# Antibody Fv design against a Kitasatospora DUF2267 protein

Target, a DUF2267 domain-containing protein from Kitasatospora: MGVNTVDYPAFLASVRTAGGYEDNQGADQAVRTVLGVLGERLGAGSAENLAAQLPEPAAEYAVPEDDQQAAGWGIEEFLTRLADLGDTTVDEAAIDASAVLGTVAESIDGGELNAVLSRLPTGYADYFGHPELA

Starting Fv, with heavy (HC) and light (LC) chains each numbered sequentially: VH: QVQLQQSDAELVKPGASVKISCKASGYTRTRYGFHWAKQKPEQGLEWIGYINRGIGKQKYNEKFKGKATLTADKSSSTAYMQLNSLTSEDSAVYFCKRLDEPHWGQGTTLTVSS VL: DIQMTQSPASLSVSVGETVTITCRASENIRYYLAWYQQKQGKSPQLLVYAAYVLADGVPSRFSGSGSGTQYSLKINSLQSEDFGSYYCQHDNNKTRTFGGGTRLEIK

Here is the predicted structure of the unmutated complex.
């Protein structure tokens, strides 16, 4: 289903379930962290395209504050940056990434999902719940 | 069930040091990050700093560098904040908190009295 | 540092009234704002995060709004258990600033 939710509480409830968070604030912190680091990884232009299909405030989380160029991080460095920003470990960050990116994949159209994944190494696709896409 | 349990109130003399603890329990996922805040009577809250022992990181509000030292236990979900060279300005309630949830510790009252 | 200016500092109101508390940031803080309630002698309790999302278990008479530099917490039909102090907090995982607080007292 390429139709995203326009309501952040619904988006957040999906993330909470997928990641097993105790409460919605924990899920929101995961969304902030994962989308913030993803936005830096994608760079401002690509991040803005993705954000256009996300509800507020997730859309704001995904956009870098400056006109950043895309980074070159593989999945290991991505997860390390998530752990640092999110006050957690790499193993826990992997759960956060899967929960948030999986929900993003369900919330955006297939064209935008393909565009995002085409900019990322294969290791990311598993976290979007689409290991067959690369 | 999720709980942050802080150590008991302290009454100390100026110039001393004190170590306040915060123990996390009831979590289903491992959580490492702890934040600390200060609240003087009838005043607002100030963020002190955080520690994430899982990745070996800590950060302090500049105002509290040299005043506060944050540590955490390797084998438990317990964090500590040591306050040094105490003065009456340090008299306050100190709270611990985790970043990714709404729960705060119950607070530890510190009274610095000559 | 980002400054958070909260108003009013105190307010005397009766049960059943509607109250609005405001928080102004010195720069755009992009929905990175939470509201807390603190009863005397207790720790702060989260009411609203992401500027407008209610925390679990918070009654629907509470609502948050705002964007950019201006944010508000509204309490409709005030109840006796709502008296206490209220704080806004900016936190974007990089910077953290509390507002000065609002004491809500029974008239």

All structures and binding effects described here are computed predictions rather than measurements.

## Trial 1: HC L99V/LC D56E

HC L99V/LC D56E is expected to bind about as well as the starting design, which remains the current lead. In CDR-H3, the shorter valine gives up the leucine's contact with target Q29 and D87. In CDR-L2, glutamate keeps the salt bridge to target R16 but loses the hydrogen bond to target N24. Neither lost interaction appears essential.

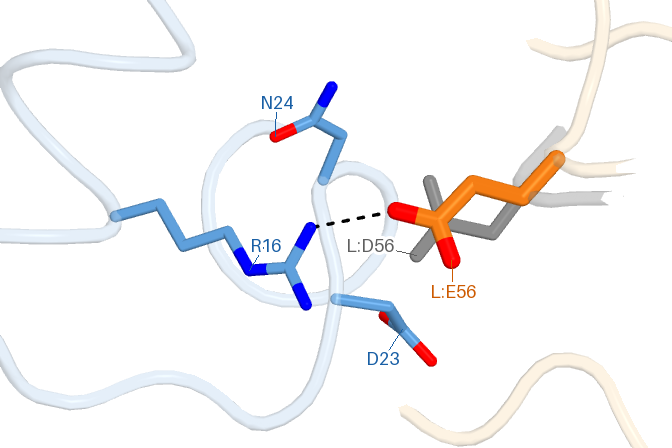
LC D56E near target R16, D23 and N24, with the old side chain in gray, the new one in orange and target residues in blue. Throughout, dashed lines are the polar contacts of just the one model drawn; the text follows the consensus of the predictions, so the two can differ.

## Trial 2: HC G33V

With HC G33V, the Fv is expected to be a weaker binder. This CDR-H1 glycine forms a backbone-to-backbone hydrogen bond with target D87, which valine replaces with simple side-chain contact. The added bulk probably prevents the backbones from approaching closely. Elsewhere, LC N93 gains a hydrogen bond to target Q29, while HC R29 loses its packing against target E92.

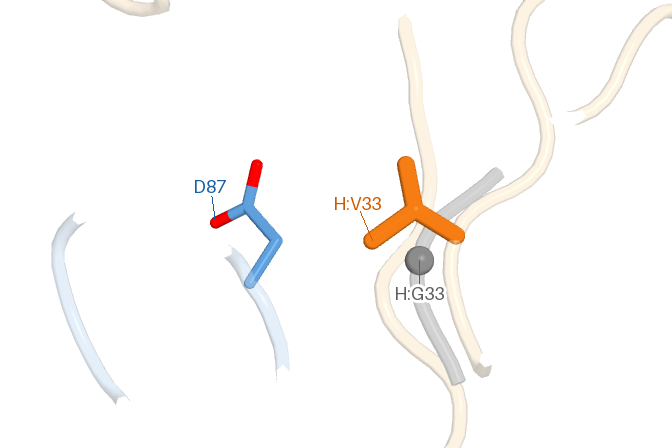
HC G33V beside target D87.

## Trial 3: HC D100N/LC V53N

A weaker binder is expected from HC D100N/LC V53N. The CDR-H3 asparagine keeps the aspartate's contact with target Q29 and adds a hydrogen bond to it. In CDR-L2, valine lies against target Y8, whereas the polar asparagine only grazes that ring. Losing this hydrophobic contact could explain the result, but neither mutation is tested alone.

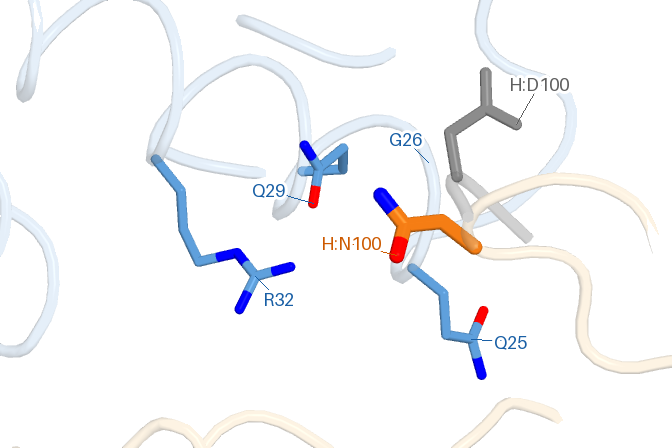
HC D100N with target Q25, G26, Q29 and R32.

## Trial 4: HC Y32F

HC Y32F leaves predicted binding essentially unchanged and is not kept. Both aromatic rings make only glancing contact with target D87 from CDR-H1, so the tyrosine hydroxyl seems to contribute little. LC N93 picks up hydrogen bonds to target Q29 and T33 without evident benefit.

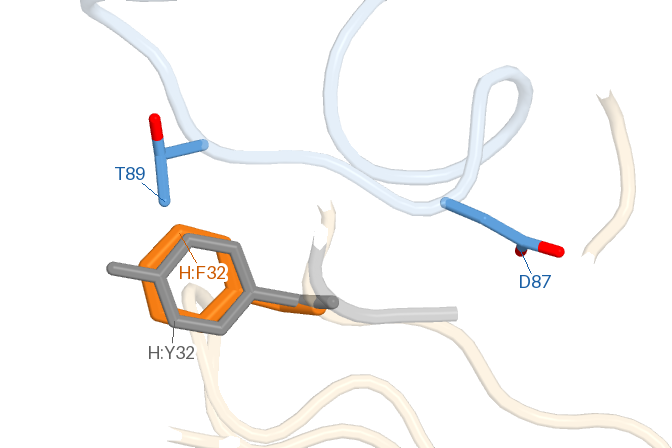
HC Y32F near target D87 and T89.

## Trial 5: LC R30P

The LC R30P variant is expected to be a comparable binder, and the current lead stands. In CDR-L1, the arginine forms salt bridges with target E60 and E65 and hydrogen bonds to the backbone of target E60 and V63. Proline retains only the packing against E60, while HC R31 gains a hydrogen bond to target T88. The arginine's polar network is evidently replaceable, perhaps because proline compensates by stiffening the loop.

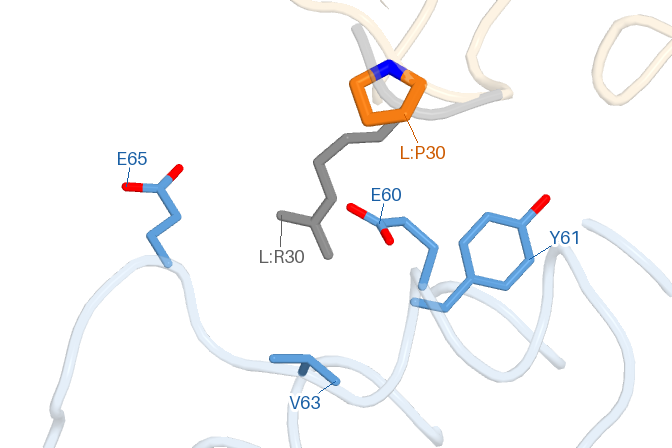
LC R30P with target E60, Y61, V63 and E65.

## Trial 6: HC Y50K/LC A50L

Together, HC Y50K/LC A50L are expected to make a weaker binder. The CDR-H2 lysine still lies against target D87 and adds a salt bridge to it. The CDR-L2 leucine presses on target P57 and Y61, which alanine hardly reaches.

Both changes look useful locally, and HC N52 gains a hydrogen bond to the backbone of target A83. However, LC Y31 loses contact with target P57, LC Y49 loses contact with target N24, and LC Y52 loses its hydrogen bond to the target E56 backbone. The leucine may be crowding out its neighbors, though its effect cannot be separated from the lysine's.

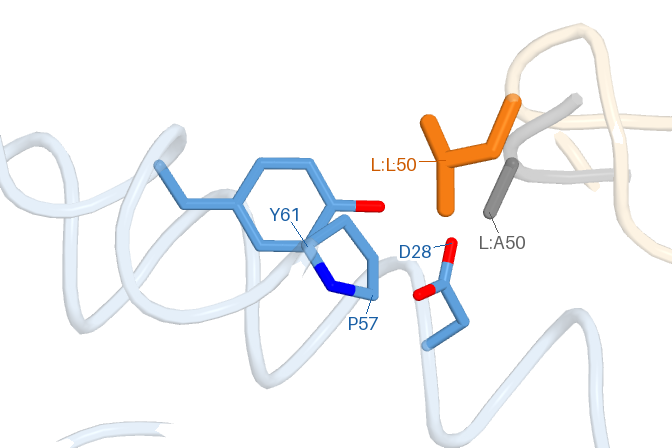
LC A50L with target D28, P57 and Y61.

## Trial 7: LC R30M

LC R30M is expected to be a much weaker binder. No reliable binding arrangement is predicted, so its contacts cannot be compared with the arginine's. Methionine has no charge to pair with target E60 and E65, but neither does the tolerated proline. One possibility is that this position needs either charge pairing or a constrained backbone, and methionine supplies neither.

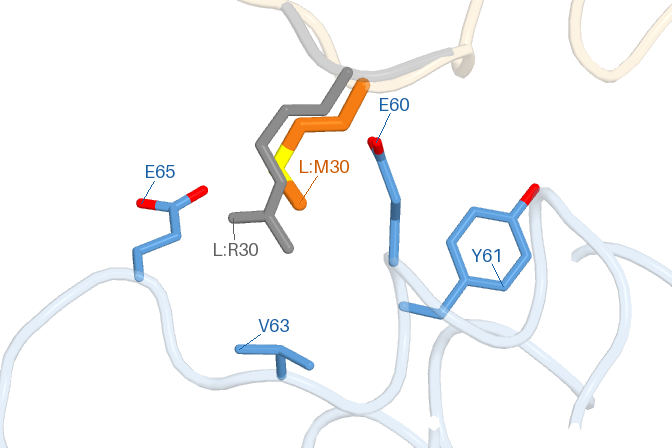
LC R30M and target E60, Y61, V63 and E65.

## Trial 8: HC G33M

Placing methionine in CDR-H1 with HC G33M is expected to give a weaker binder. Like valine, it touches target D87 but forfeits the backbone hydrogen bond. HC R29 again loses its packing against target E92, and HC K57 loses its salt bridge to target D84. Since a branched and a flexible side chain both do worse than glycine, space is the likely constraint.

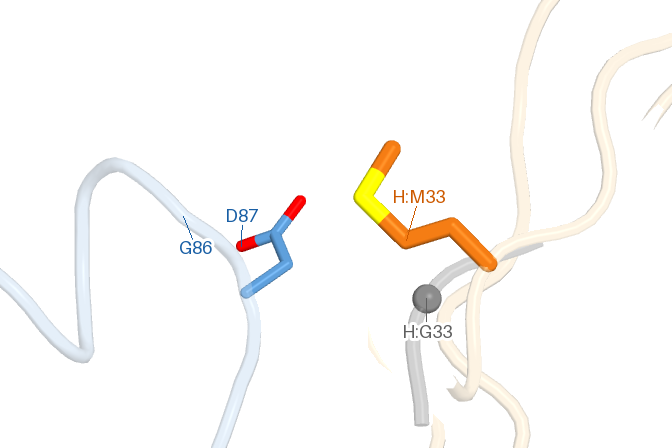
HC G33M beside target G86 and D87.

## Trial 9: LC R30Y

The Fv carrying LC R30Y is expected to be a weaker binder. Tyrosine rests against target E60 without any of the arginine's salt bridges or hydrogen bonds. Elsewhere, LC N93 trades its hydrogen bond to target R32 for one to T33, LC K94 pairs with target E40, and HC V2 leaves target E22. Tyrosine and proline make the same direct contact yet fare differently, which again suggests a role for loop shape.

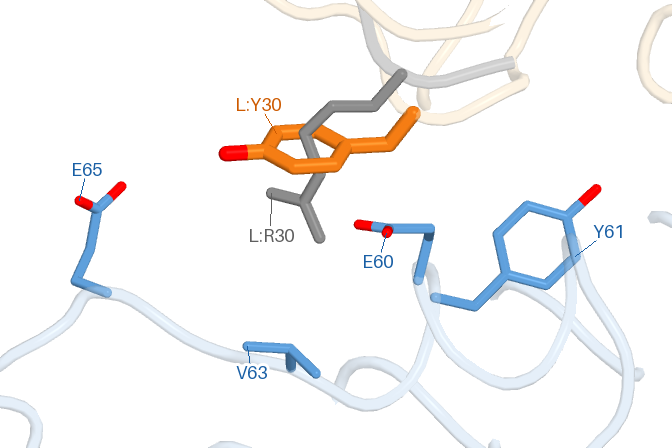
LC R30Y with target E60, Y61, V63 and E65.

## Trial 10: LC Y32V

LC Y32V is expected to be a stronger binder and becomes the current lead. The CDR-L1 tyrosine touches target R32 and Y61, while valine touches only R32. HC K59 gains a salt bridge to target D87, and LC Y49 a hydrogen bond to target N24. Meanwhile, HC V2 loses contact with target E22, and HC R29 loses its hold on target I95 and the E92 backbone. The smaller side chain may let the Fv settle into a better orientation, although these mixed changes do not clearly explain the gain.

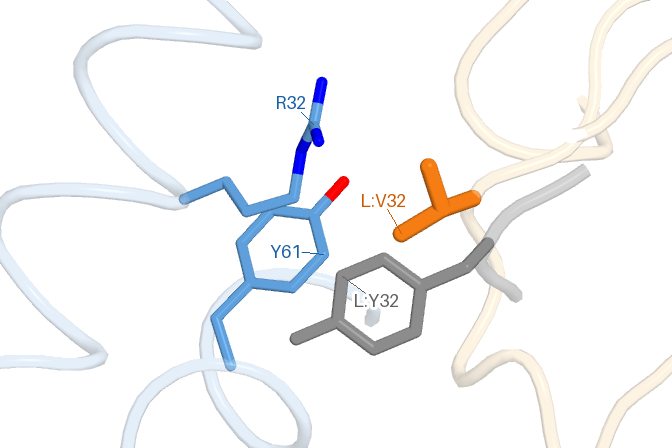
LC Y32V with target R32 and Y61.

## Trial 11: HC R31K/LC Y49W

Against the current lead, HC R31K/LC Y49W is expected to be a far weaker binder. In CDR-H1, R31 lies against target E92 and forms a salt bridge with target D96. Lysine loses both and merely brushes target T88. In the LC framework, tryptophan keeps the tyrosine's contacts with target L12, N24, Q25 and D28 and reaches target Y8, but loses the hydrogen bond to N24.

HC K59 also loses its salt bridge to target D87, while HC R29 and N52 recover some contacts. The lost polar interactions may outweigh the extra aromatic surface, but either mutation could be responsible.

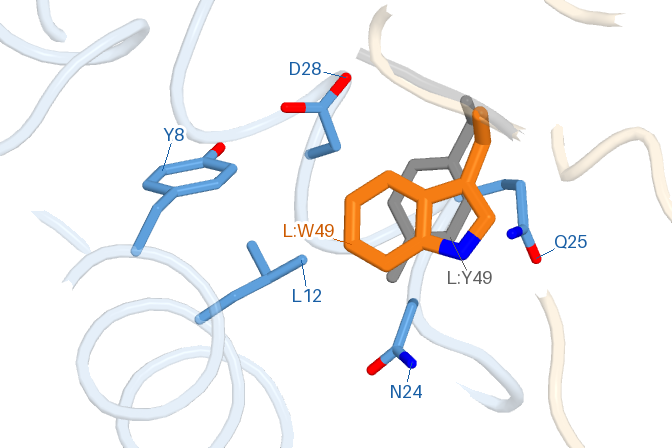
LC Y49W with target Y8, L12, N24, Q25 and D28.

## Trial 12: LC N93Y/K94R

A stronger binder is expected from LC N93Y/K94R, and both CDR-L3 mutations join Y32V in the current lead. Before the change, LC N93 touches only target L85, and LC K94 has no stable target contact. Tyrosine spreads across target Q29, R32, T33, L85 and G86 and hydrogen bonds to T33. Arginine reaches target D87 and forms a salt bridge.

The LC D91 backbone also gains a hydrogen bond to target R32, while HC K57 loses one to the target D84 backbone. The pair plausibly helps by combining broad ring contact with complementary charge, though the individual contributions are unknown.

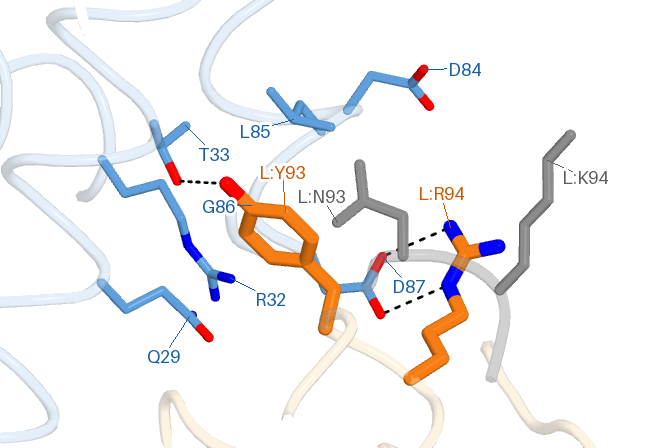
LC N93Y/K94R with target Q29, R32, T33, D84, L85, G86 and D87.

## Trial 13: HC Y32F

On this background, HC Y32F is expected to bind about as well as the current lead and is not adopted. The tyrosine now skims target Y21, G26 and Q29, and phenylalanine makes no lasting contact. As in trial 4, the hydroxyl appears dispensable.

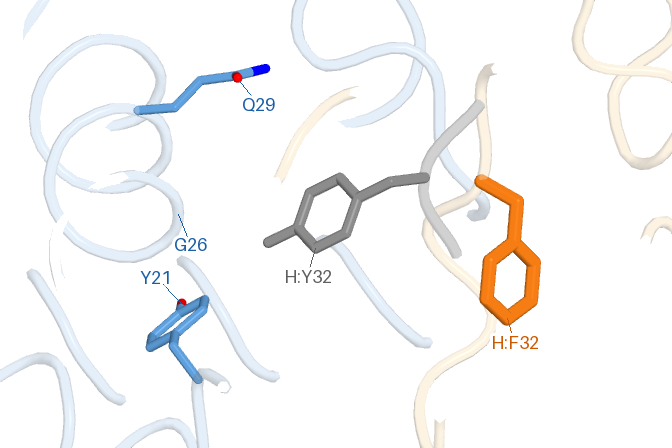
HC Y32F near target Y21, G26 and Q29.

## Trial 14: LC R96L

LC R96L is expected to yield a stronger binder and is carried into the current lead. Neither arginine nor leucine makes a steady target contact at this CDR-L3 position. The gains appear on the other chain: HC R29 engages target I95 and the E92 backbone, and HC D100 contacts target Q29. Because this part of CDR-L3 usually faces the heavy chain, a hydrophobic side chain may improve chain packing and thereby position the HC loops.

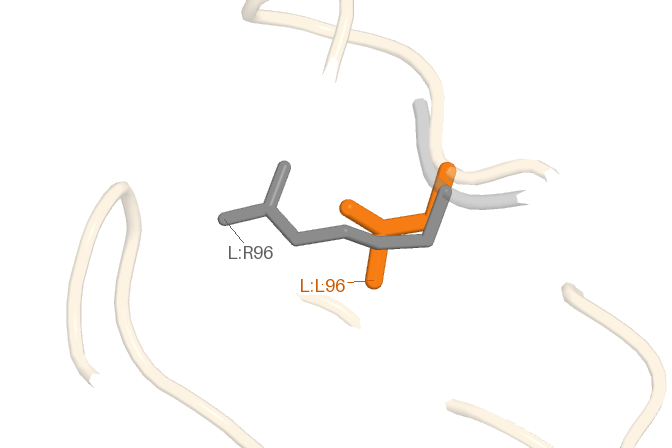
LC R96L, with no target residue close enough to be drawn.

## Trial 15: HC D100P

With HC D100P, the design is expected to be a similar binder, so the aspartate stays. It touches target G26 and Q29 and forms a backbone-to-backbone hydrogen bond with G26. Proline, which has no backbone NH, loses that bond but extends the contact to target Q25. LC D91 also gains a hydrogen bond to target Q29. These changes may offset each other, and a negative charge seems unnecessary here.

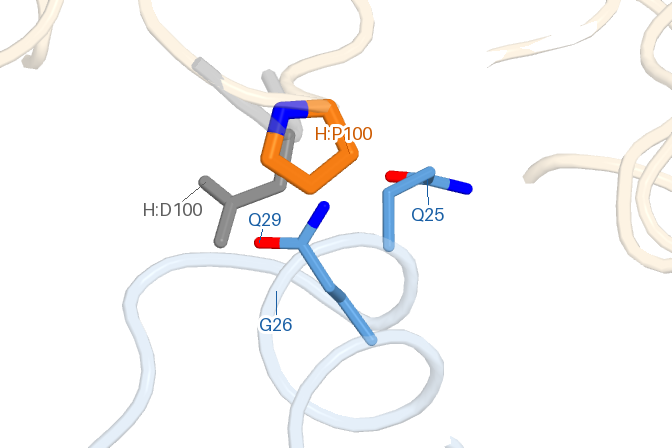
HC D100P with target Q25, G26 and Q29.

## Trial 16: HC T28S

No appreciable change in binding is expected from HC T28S, and the current lead is retained. In CDR-H1, serine preserves the threonine's side-chain and backbone hydrogen bonds to target E22, although the neighboring HC R29 backbone loses its bond to that residue. The threonine methyl group appears to add little.

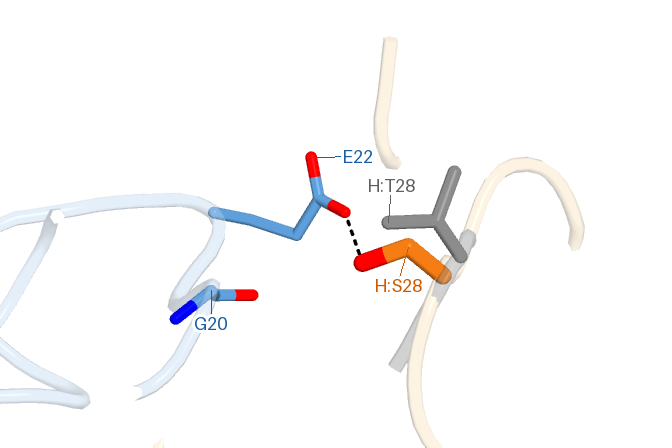
HC T28S with target G20 and E22.

## Final design

The best design carries LC Y32V/N93Y/K94R/R96L and an unchanged HC. It is expected to be a much stronger binder than the starting Fv, and its interface is predicted with confidence.

Final sequences: VH: QVQLQQSDAELVKPGASVKISCKASGYTRTRYGFHWAKQKPEQGLEWIGYINRGIGKQKYNEKFKGKATLTADKSSSTAYMQLNSLTSEDSAVYFCKRLDEPHWGQGTTLTVSS VL: DIQMTQSPASLSVSVGETVTITCRASENIRYVLAWYQQKQGKSPQLLVYAAYVLADGVPSRFSGSGSGTQYSLKINSLQSEDFGSYYCQHDNYRTLTFGGGTRLEIK

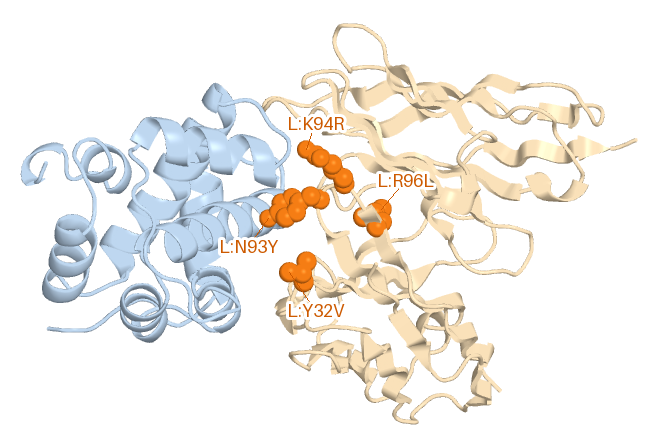
The whole final complex, with the target in pale blue, the binder in pale orange and side chains that differ from the start as orange spheres.

## What the target wants from a binder

The predictions favor basic side chains facing the target's acidic patches: HC R29 at target E92 and D96, LC R30 at E60 and E65, and LC R94 at D87. They also favor broad aromatic contact with a hydroxyl available for hydrogen bonding. LC Y93 covers target Q29, R32, L85 and G86 and bonds to T33, while LC Y49 covers target L12, N24, Q25 and D28 and bonds to N24. HC Y50 adds a hydrogen bond to target D87, and either threonine or serine at HC 28 suits target E22.

Fit seems to matter as much as added contact. The predictions favor compact valine at LC 32 against target R32, leucine behind the interface at LC 96, and glycine at HC 33, although its backbone bond to target D87 is not among the final contacts.

They argue against valine or methionine at HC 33, and against methionine or tyrosine at LC 30, where proline is tolerated. HC R31K/LC Y49W, HC Y50K/LC A50L and HC D100N/LC V53N are disfavored as pairs, with the individual mutations unresolved. HC E101 remains close to the like-charged target D23, a possible repulsion that no trial tests.